The target is a PucR C-terminal helix-turn-helix domain-containing protein from Fusobacterium, and the sequence used here may be a single domain of it.

Target sequence: MDLELLFLNLKKNAIENFKNKVLENISEKDFEEFSNILSVYEEENGSVIHAAEKLFMHKNTLQYKLNKIKRLSGYDPRNLKDFTILSLAFKLKNLE

Starting antibody Fv: VH: QVQLVQSGAEVKKPGASVKVSCKASGYTFTKFSIHWVRQAPGQRLEWMGWIFPNNGNTKYSQKFQGRVTITRDTSASTAYMELSSLRSEDTAVYYCAGEARTKDDKPGLEYWGQGTLVTVSS VL: DIQMTQSPSTLSASVGDRVTITCRASQSIITVLAWYQQKPGKAPKLLIYDASSLQSGVPSRFSGSGSGTEFTLTISSLQPDDFATYYCQQGFGTPYTFGQGTKVEIK

Computed backbone of the complex, before any changes:
Amino acid sequence: MDLELLFLNLKKNAIENFKNKVLENISEKDFEEFSNILSVYEEENGSVIHAAEKLFMHKNTLQYKLNKIKRLSGYDPRNLKDFTILSLAFKLKNLE
Amino acid sequence: QVQLVQSGAEVKKPGASVKVSCKASGYTFTKFSIHWVRQAPGQRLEWMGWIFPNNGNTKYSQKFQGRVTITRDTSASTAYMELSSLRSEDTAVYYCAGEARTKDDKPGLEYWGQGTLVTVSS
Amino acid sequence: DIQMTQSPSTLSASVGDRVTITCRASQSIITVLAWYQQKPGKAPKLLIYDASSLQSGVPSRFSGSGSGTEFTLTISSLQPDDFATYYCQQGFGTPYTFGQGTKVEIK
């Protein structure tokens, strides 16, 4: 409920501009995969080992994908400030 | 064909600042991250930082934090690197370089400007 | 910072020789490594990305291998155009860092 109330108070074009600036170079296919990765990475408290286990992939594969998110967006999921920006952008797009 | 064209050589005194430009052509400016890399005479390449032109996000090497500012003007397809409080050890060739940000893209600095010699001397 | 160490620093070779240059990272960079060629007075040129992938337009005599902390660049049969300085570079962490370079000279 508090999240919905927050969105009701935001200008629609400001939300779109923020999402586009973060997600512009991430394809729809990659968005679904990266959304799952970021969700599990957050759930596992930023542990690459534990997140990779839950994602059924090798830790090196997960590290490469996290680096790809950095390369495409300019925000490194392994950095807490950057992760906050990524997480918000992905969550806002998922509400559509 | 993607081109990165840099501003010309500069001679500066210690304590001054320098601002080098990097104009992109032949491709959409927002499809690359723009990096600044310098090379002092006889030394290795040294990464200074990047900018993502579409969102203006920057990251700097800690060595240059506080002295370097990277900016862009998307309407001019141009990135800028400003280095302040110059010292003689800042004498180097300064390169801008592009790393592709599109869906199938290769990591690596694929496109390079011609370099800008900055000389800092008394 | 992730330190990149190349060996050798200088290499003398003849046309037709097989040349191998090594690069070691101070910590695992998985496969996020690039190789560049640089000639005097010119910008670096990307040869290899992701440790082993050949950049478009680069001759097939160039190849890269390795993962983790140990990487190699191989030139299978050295040509006159290949006398240059070669750099490895990691893009796994920030700052991006380069090796000190390997100069390949005519014997």

The site spans several helices and adjoining loops. At the outset, the heavy chain meets target Lys21, Glu24, Lys70 through Tyr75, and Asp82, while the light chain meets target Asn60, Gln63, Tyr64, Lys70 and Arg78. Numbering runs sequentially along each chain, without an antibody scheme. All structures and outcomes are computed rather than measured, so every statement about binding is a prediction. Each variant is compared with its parent, the best design so far.

## Variant 1: light 30 and 31

Light isoleucine 30 to valine, with light threonine 31 to serine, scores level with the parent. Light Ile30 rests against target Asn60, Gln63 and Tyr64, whereas the shorter valine keeps only Asn60. Light position 31 grazes target Tyr64 either way. This edge appears to tolerate trimming, but neither substitution is kept.

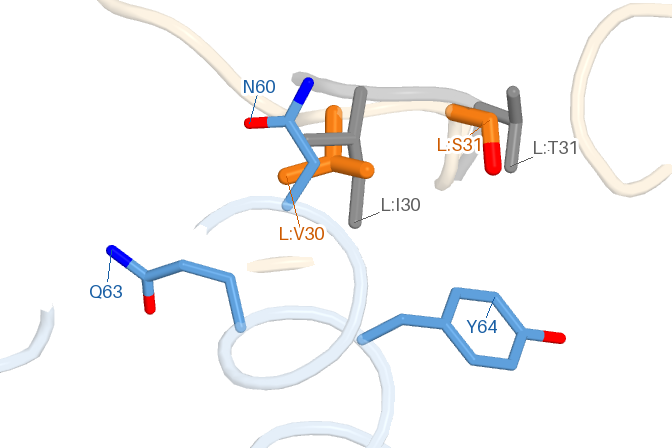
Light isoleucine 30 to valine and threonine 31 to serine, with old side chains gray, new ones orange, and target Asn60, Gln63 and Tyr64 blue. Dashes in these pictures mark polar contacts in a single prediction; only those that persist from model to model count as bonds in the text.

## Variant 2: heavy 52 and light 93

Heavy phenylalanine 52 to leucine and light glycine 93 to arginine together score far below the parent. Heavy Phe52 lies against target Ser73 and Gly74, and light Gly93 just reaches target Lys70. The variant cannot be placed reliably. Losing a flat ring or adding positive charge near a lysine could each be responsible.

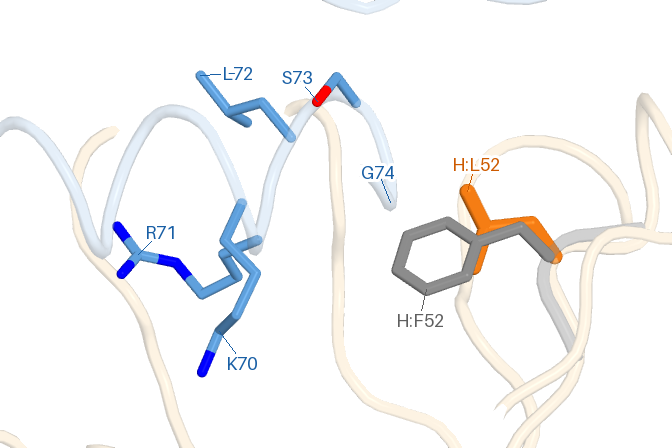
Heavy phenylalanine 52 to leucine, beside target Lys70 through Gly74.

## Variant 3: heavy 57 and 101

With heavy asparagine 57 to tryptophan and heavy arginine 101 to glutamine, the design scores far below the parent. Heavy Asn57 hydrogen-bonds to the target Gly74 backbone and leans on target Tyr75, while heavy Arg101 bonds to the target Leu72 backbone. Those bonds may be disrupted, but no dependable model shows the new contacts.

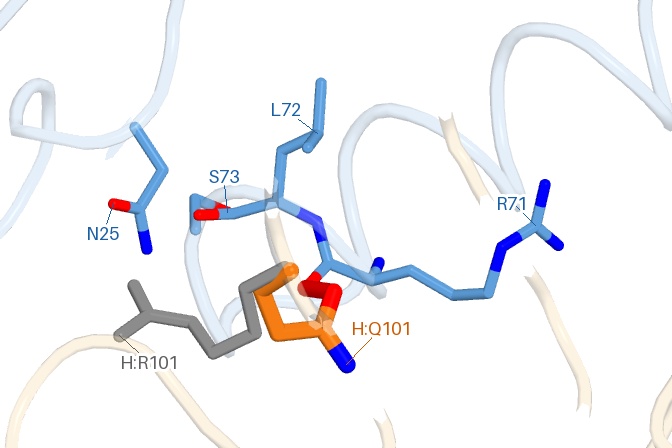
Heavy arginine 101 to glutamine, with target Asn25, Arg71, Leu72 and Ser73.

## Variant 4: heavy 105

Heavy aspartate 105 to isoleucine scores below the parent. Both residues only brush target Arg71, so the contacts do not explain the drop. A hydrophobic side chain may be poorly suited to a spot beside a charged group with little to bury it.

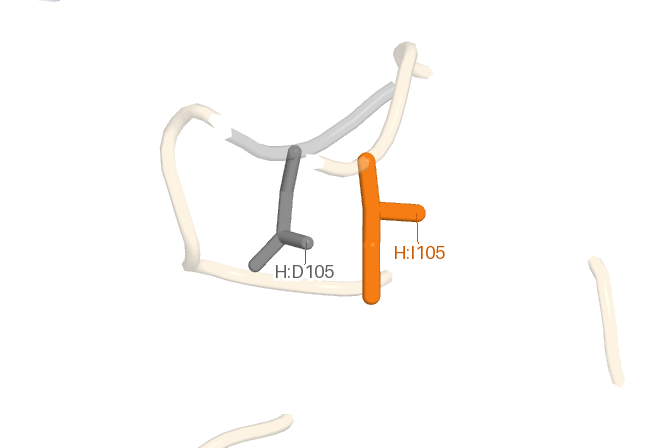
Heavy aspartate 105 to isoleucine, with no target residue near enough to draw.

## Variant 5: heavy 52 and 101

Pairing heavy phenylalanine 52 to asparagine with heavy arginine 101 to tyrosine puts the score far below the parent's. The pair removes both the ring covering target Ser73 and Gly74 and the side chain bonded to target Leu72. The resulting arrangement is uncertain, and the two effects cannot be separated.

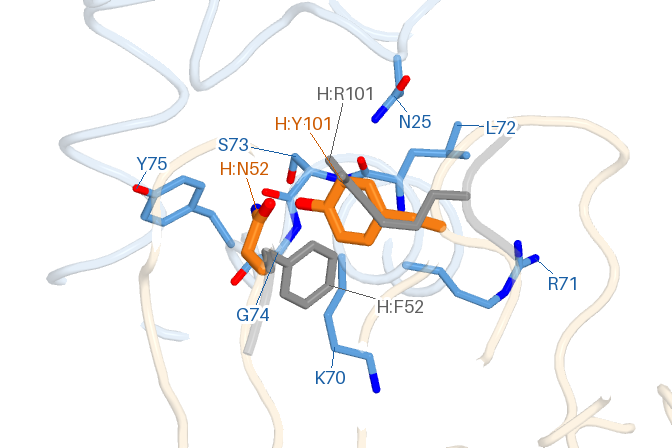
Heavy phenylalanine 52 to asparagine and arginine 101 to tyrosine, laid onto the parent's pose near target Asn25 and Lys70 through Tyr75.

## Variant 6: heavy 107 and light 91

Heavy proline 107 to glutamate, alongside light glycine 91 to threonine, scores far below the parent. Heavy Pro107 sits against target Arg71, and the light Gly91 backbone hydrogen-bonds to target Lys70. No trustworthy complex emerges. Proline restricts a backbone and glycine permits unusual turns, so altered loop shapes are a plausible cause.

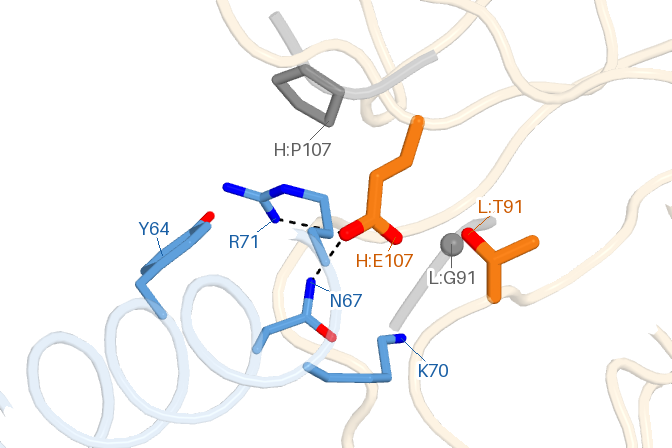
Heavy proline 107 to glutamate and light glycine 91 to threonine, with target Tyr64, Asn67, Lys70 and Arg71.

## Variant 7: heavy 52 and 55

The combination of heavy phenylalanine 52 to tyrosine and heavy asparagine 55 to glycine scores far below the parent. Heavy Asn55 bridges two target segments through the backbones of Lys21 and Ser73. Glycine has no side chain for this job, and tyrosine's hydroxyl might crowd target Ser73 and Gly74. Without a reliable placement, both ideas remain conjecture.

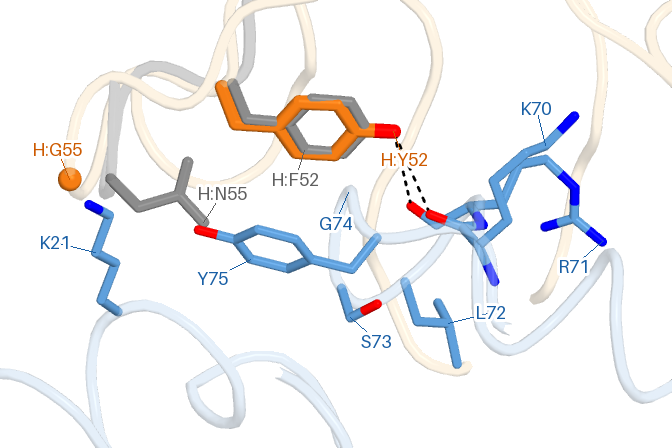
Heavy phenylalanine 52 to tyrosine and asparagine 55 to glycine, near target Lys21 and Lys70 through Tyr75.

## Variant 8: heavy 54 and light 92

Changing heavy asparagine 54 to glutamine and light phenylalanine 92 to asparagine leaves the score far below the parent's. Heavy Asn54 hydrogen-bonds to target Glu24 and the Lys21 backbone. Light Phe92 presses on target Gln63, and its backbone bonds to target Lys70 and Arg78. The longer amide may overshoot, or the missing ring may matter, but the new contacts are unresolved.

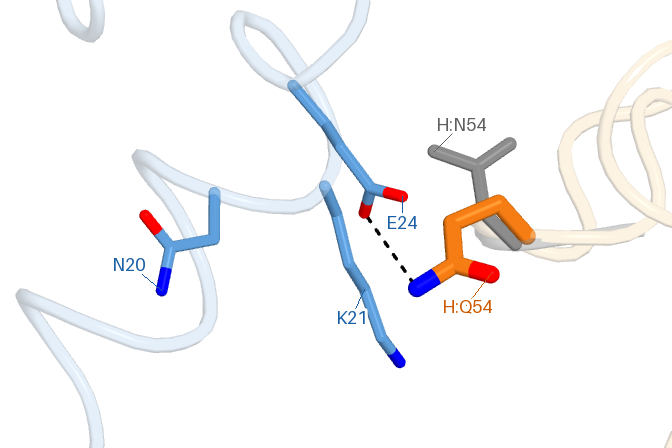
Heavy asparagine 54 to glutamine, beside target Asn20, Lys21 and Glu24.

## Variant 9: heavy 103

Heavy lysine 103 to serine scores above the parent and is carried forward. The lysine only skims target Asp30 and Lys68. Serine hydrogen-bonds to target Ser27 and Asp30, and its backbone bonds to target Lys68. A short hydroxyl side chain probably fits this polar patch better than a long, flexible one that brings positive charge near another lysine.

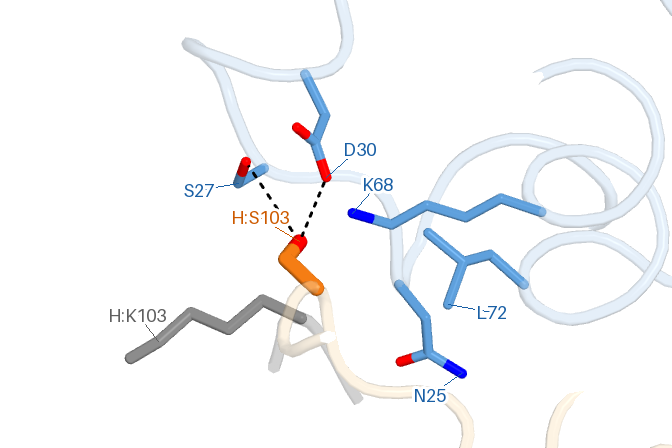
Heavy lysine 103 to serine, among target Asn25, Ser27, Asp30, Lys68 and Leu72.

## Variant 10: heavy 57 and light 96

Heavy asparagine 57 to tryptophan, with light tyrosine 96 to glutamine, scores below the parent. In this parent, heavy Asn57 simply rests on target Tyr75, and tryptophan adds packing and a hydrogen bond at the target Gly74 backbone. However, light position 96 loses its faint contact with target Lys70, and heavy Ser103 loses its bond to target Ser27. Local gains need not improve the whole interface, though neither substitution can be blamed alone.

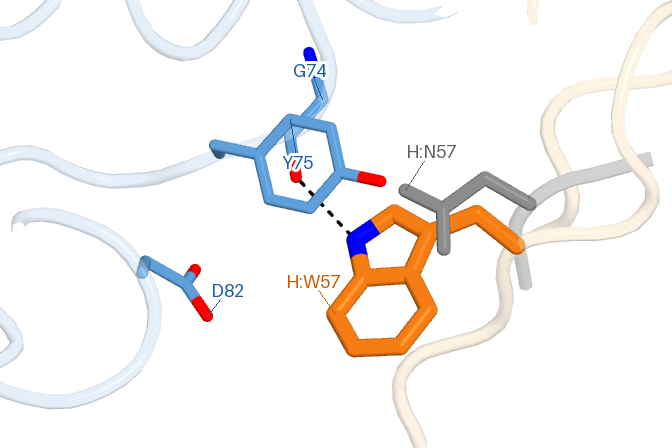
Heavy asparagine 57 to tryptophan, with target Gly74, Tyr75 and Asp82.

## Variant 11: heavy 101 and light 93

Together, heavy arginine 101 to methionine and light glycine 93 to asparagine score above the parent, and both are kept. Methionine trades the bond to the target Leu72 backbone for packing against target Asn25 and Leu72, which plausibly suits its flexible, nonpolar side chain. Light Asn93 only grazes target Lys70 and Arg78.

Elsewhere, hydrogen bonds appear from heavy Asn55 to the target Ser73 backbone, the heavy Thr102 backbone to target Arg71, and light Tyr96 to target Lys70. Heavy Ser103 loses its bond to target Ser27. The gain may reflect this wider adjustment, and the credit belongs to the pair.

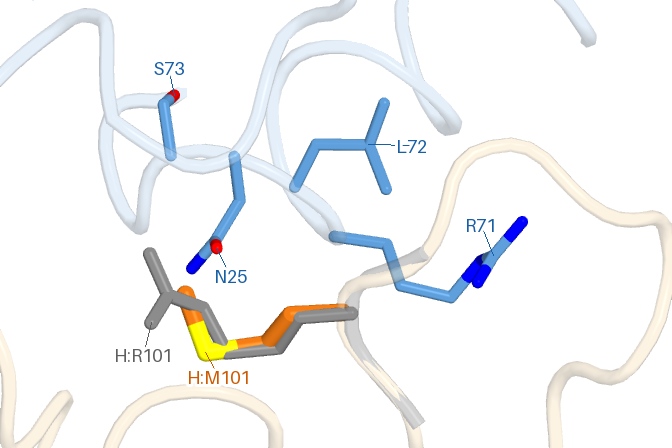
Heavy arginine 101 to methionine, near target Asn25, Arg71, Leu72 and Ser73.

## Variant 12: heavy 54

On its own, heavy asparagine 54 to glycine scores far below the parent. The hydrogen bond to the target Lys21 backbone gives way to glancing contact with target Lys21 and Glu24. Also lost are heavy Asn55's packing against target Lys21, heavy Lys59's salt bridge with target Asp82, and the heavy Ala100 backbone bond to target Arg71.

Heavy Asp105 gains a salt bridge with target Arg71 and light Val32 settles against target Tyr64, without making up the difference. Heavy Asn54 seems to help position the interface well beyond its own contact.

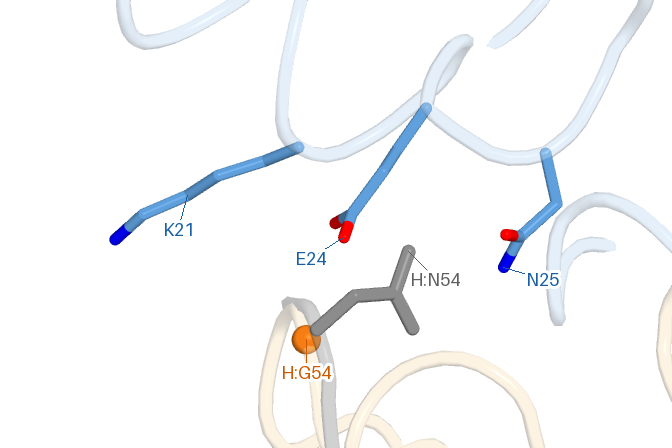
Heavy asparagine 54 to glycine, with target Lys21, Glu24 and Asn25.

## Variant 13: heavy 30 and light 50

Heavy threonine 30 to isoleucine plus light aspartate 50 to tyrosine scores far below the parent. Heavy position 30 gives up hydrogen bonds to target Glu24 and Asn25, and light position 50 still lies against target Tyr64 but no longer bonds to it.

Again, heavy Lys59 and Ala100 lose their links while heavy Asp105 pairs with target Arg71. Heavy Met101 also loses its packing with target Leu72. Small polar residues appear preferable at one or both substituted positions.

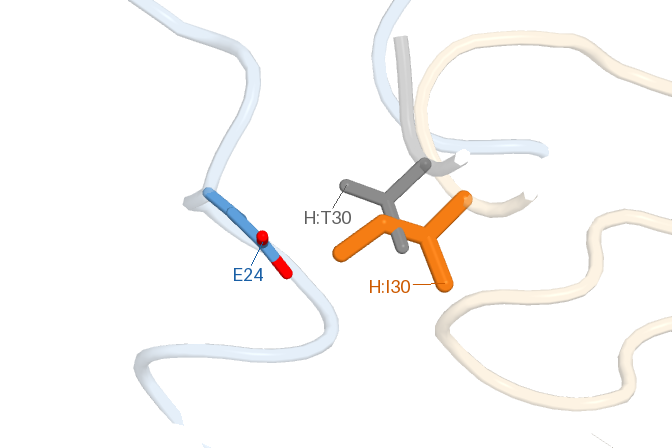
Heavy threonine 30 to isoleucine, beside target Glu24.

## Variant 14: heavy 104 and 105

With heavy aspartate 104 to glycine and heavy aspartate 105 to threonine, the design scores above the parent and replaces it. The backbone bond to target Arg71 shifts from heavy position 104, now without steady contact, to heavy Thr105. The threonine hydroxyl bonds to that arginine too, whereas heavy Asp105 only brushes target Lys68.

Heavy Thr102 now nestles against target Asn25, and heavy Ser103 bonds to the backbones of target Asn25 and Ser27. In exchange, target Asn25 loses a bond from heavy Lys31 and packing from heavy Met101, and heavy Thr102 releases target Arg71. Glycine may let the loop resettle, although neither substitution is tested alone.

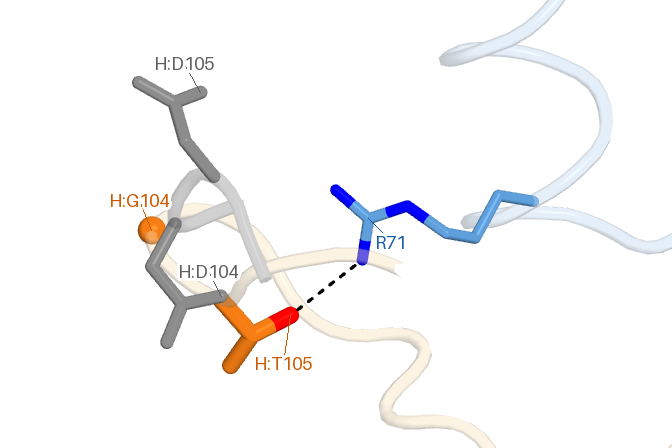
Heavy aspartate 104 to glycine and aspartate 105 to threonine at target Arg71, with the old binder laid onto the new pose.

## Variant 15: heavy 31 and 54

Heavy lysine 31 to arginine, combined with heavy asparagine 54 to tyrosine, scores below the parent. Arginine turns a slight contact with target Asn25 into a hydrogen bond. Tyrosine spreads over target Asn20, Lys21 and Glu24 but lacks asparagine's bond to the Lys21 backbone, and heavy Lys59 loses its salt bridge with target Asp82. The resemblance to variant 12 suggests that extra packing does not replace that bond.

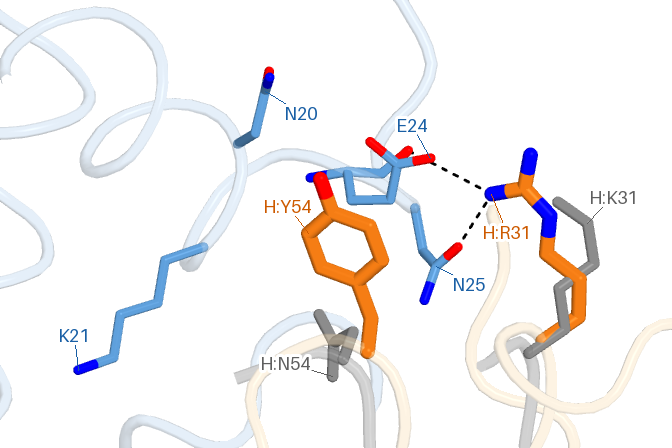
Heavy lysine 31 to arginine and asparagine 54 to tyrosine, with target Asn20, Lys21, Glu24 and Asn25.

## The resulting design

Variant 14 is the best overall, scoring far above the start with a confidently predicted interface. It carries heavy Met101, Ser103, Gly104 and Thr105, and light Asn93.

Final sequence: VH: QVQLVQSGAEVKKPGASVKVSCKASGYTFTKFSIHWVRQAPGQRLEWMGWIFPNNGNTKYSQKFQGRVTITRDTSASTAYMELSSLRSEDTAVYYCAGEAMTSGTKPGLEYWGQGTLVTVSS VL: DIQMTQSPSTLSASVGDRVTITCRASQSIITVLAWYQQKPGKAPKLLIYDASSLQSGVPSRFSGSGSGTEFTLTISSLQPDDFATYYCQQGFNTPYTFGQGTKVEIK

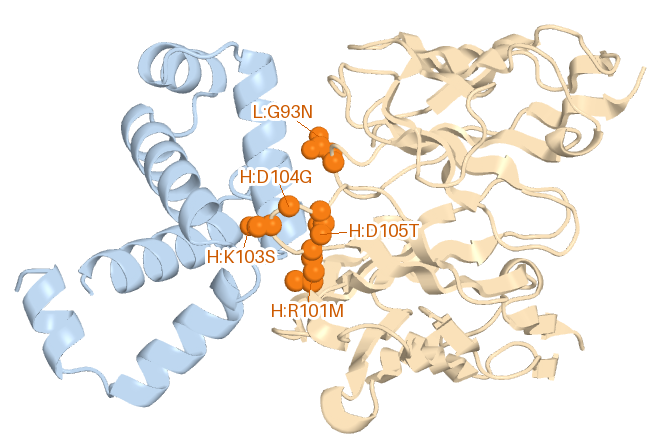
The whole final complex, with the target pale blue, the binder pale orange, and side chains that differ from the start as orange spheres.

## What the predictions favor

The predictions favor leaving the second heavy-chain loop intact. Aromatic heavy Trp50 and Phe52 cover target Lys70, Arg71, Ser73 and Gly74, heavy Asn54, Asn55 and Asn57 offer short amides to the target backbone, and heavy Lys59 pairs with target Asp82. Of these, only heavy Asn54 is tested alone. On the light chain, the favored design keeps Asp50 on target Tyr64 and Gly91, Phe92 and Tyr96 around target Lys70, while light positions 30 and 31 tolerate slightly smaller residues.

Predicted gains center on the third heavy-chain loop. Serine at heavy 103, facing target Ser27 and Asp30, has the clearest support. Paired substitutions also favor nonpolar heavy Met101 against target Leu72, and flexible heavy Gly104 beside a Thr105 hydroxyl that joins heavy Glu99, Ala100 and Pro107 around target Arg71.

The predictions argue against glycine at heavy 54 and isoleucine at heavy 105. On evidence from pairs only, they also discourage replacing heavy Phe52, Asn55 or Pro107 or light Gly91 or Phe92, and putting bulky residues in place of the small hydrogen-bonding ones at heavy 30, 54 and 57 and light 50.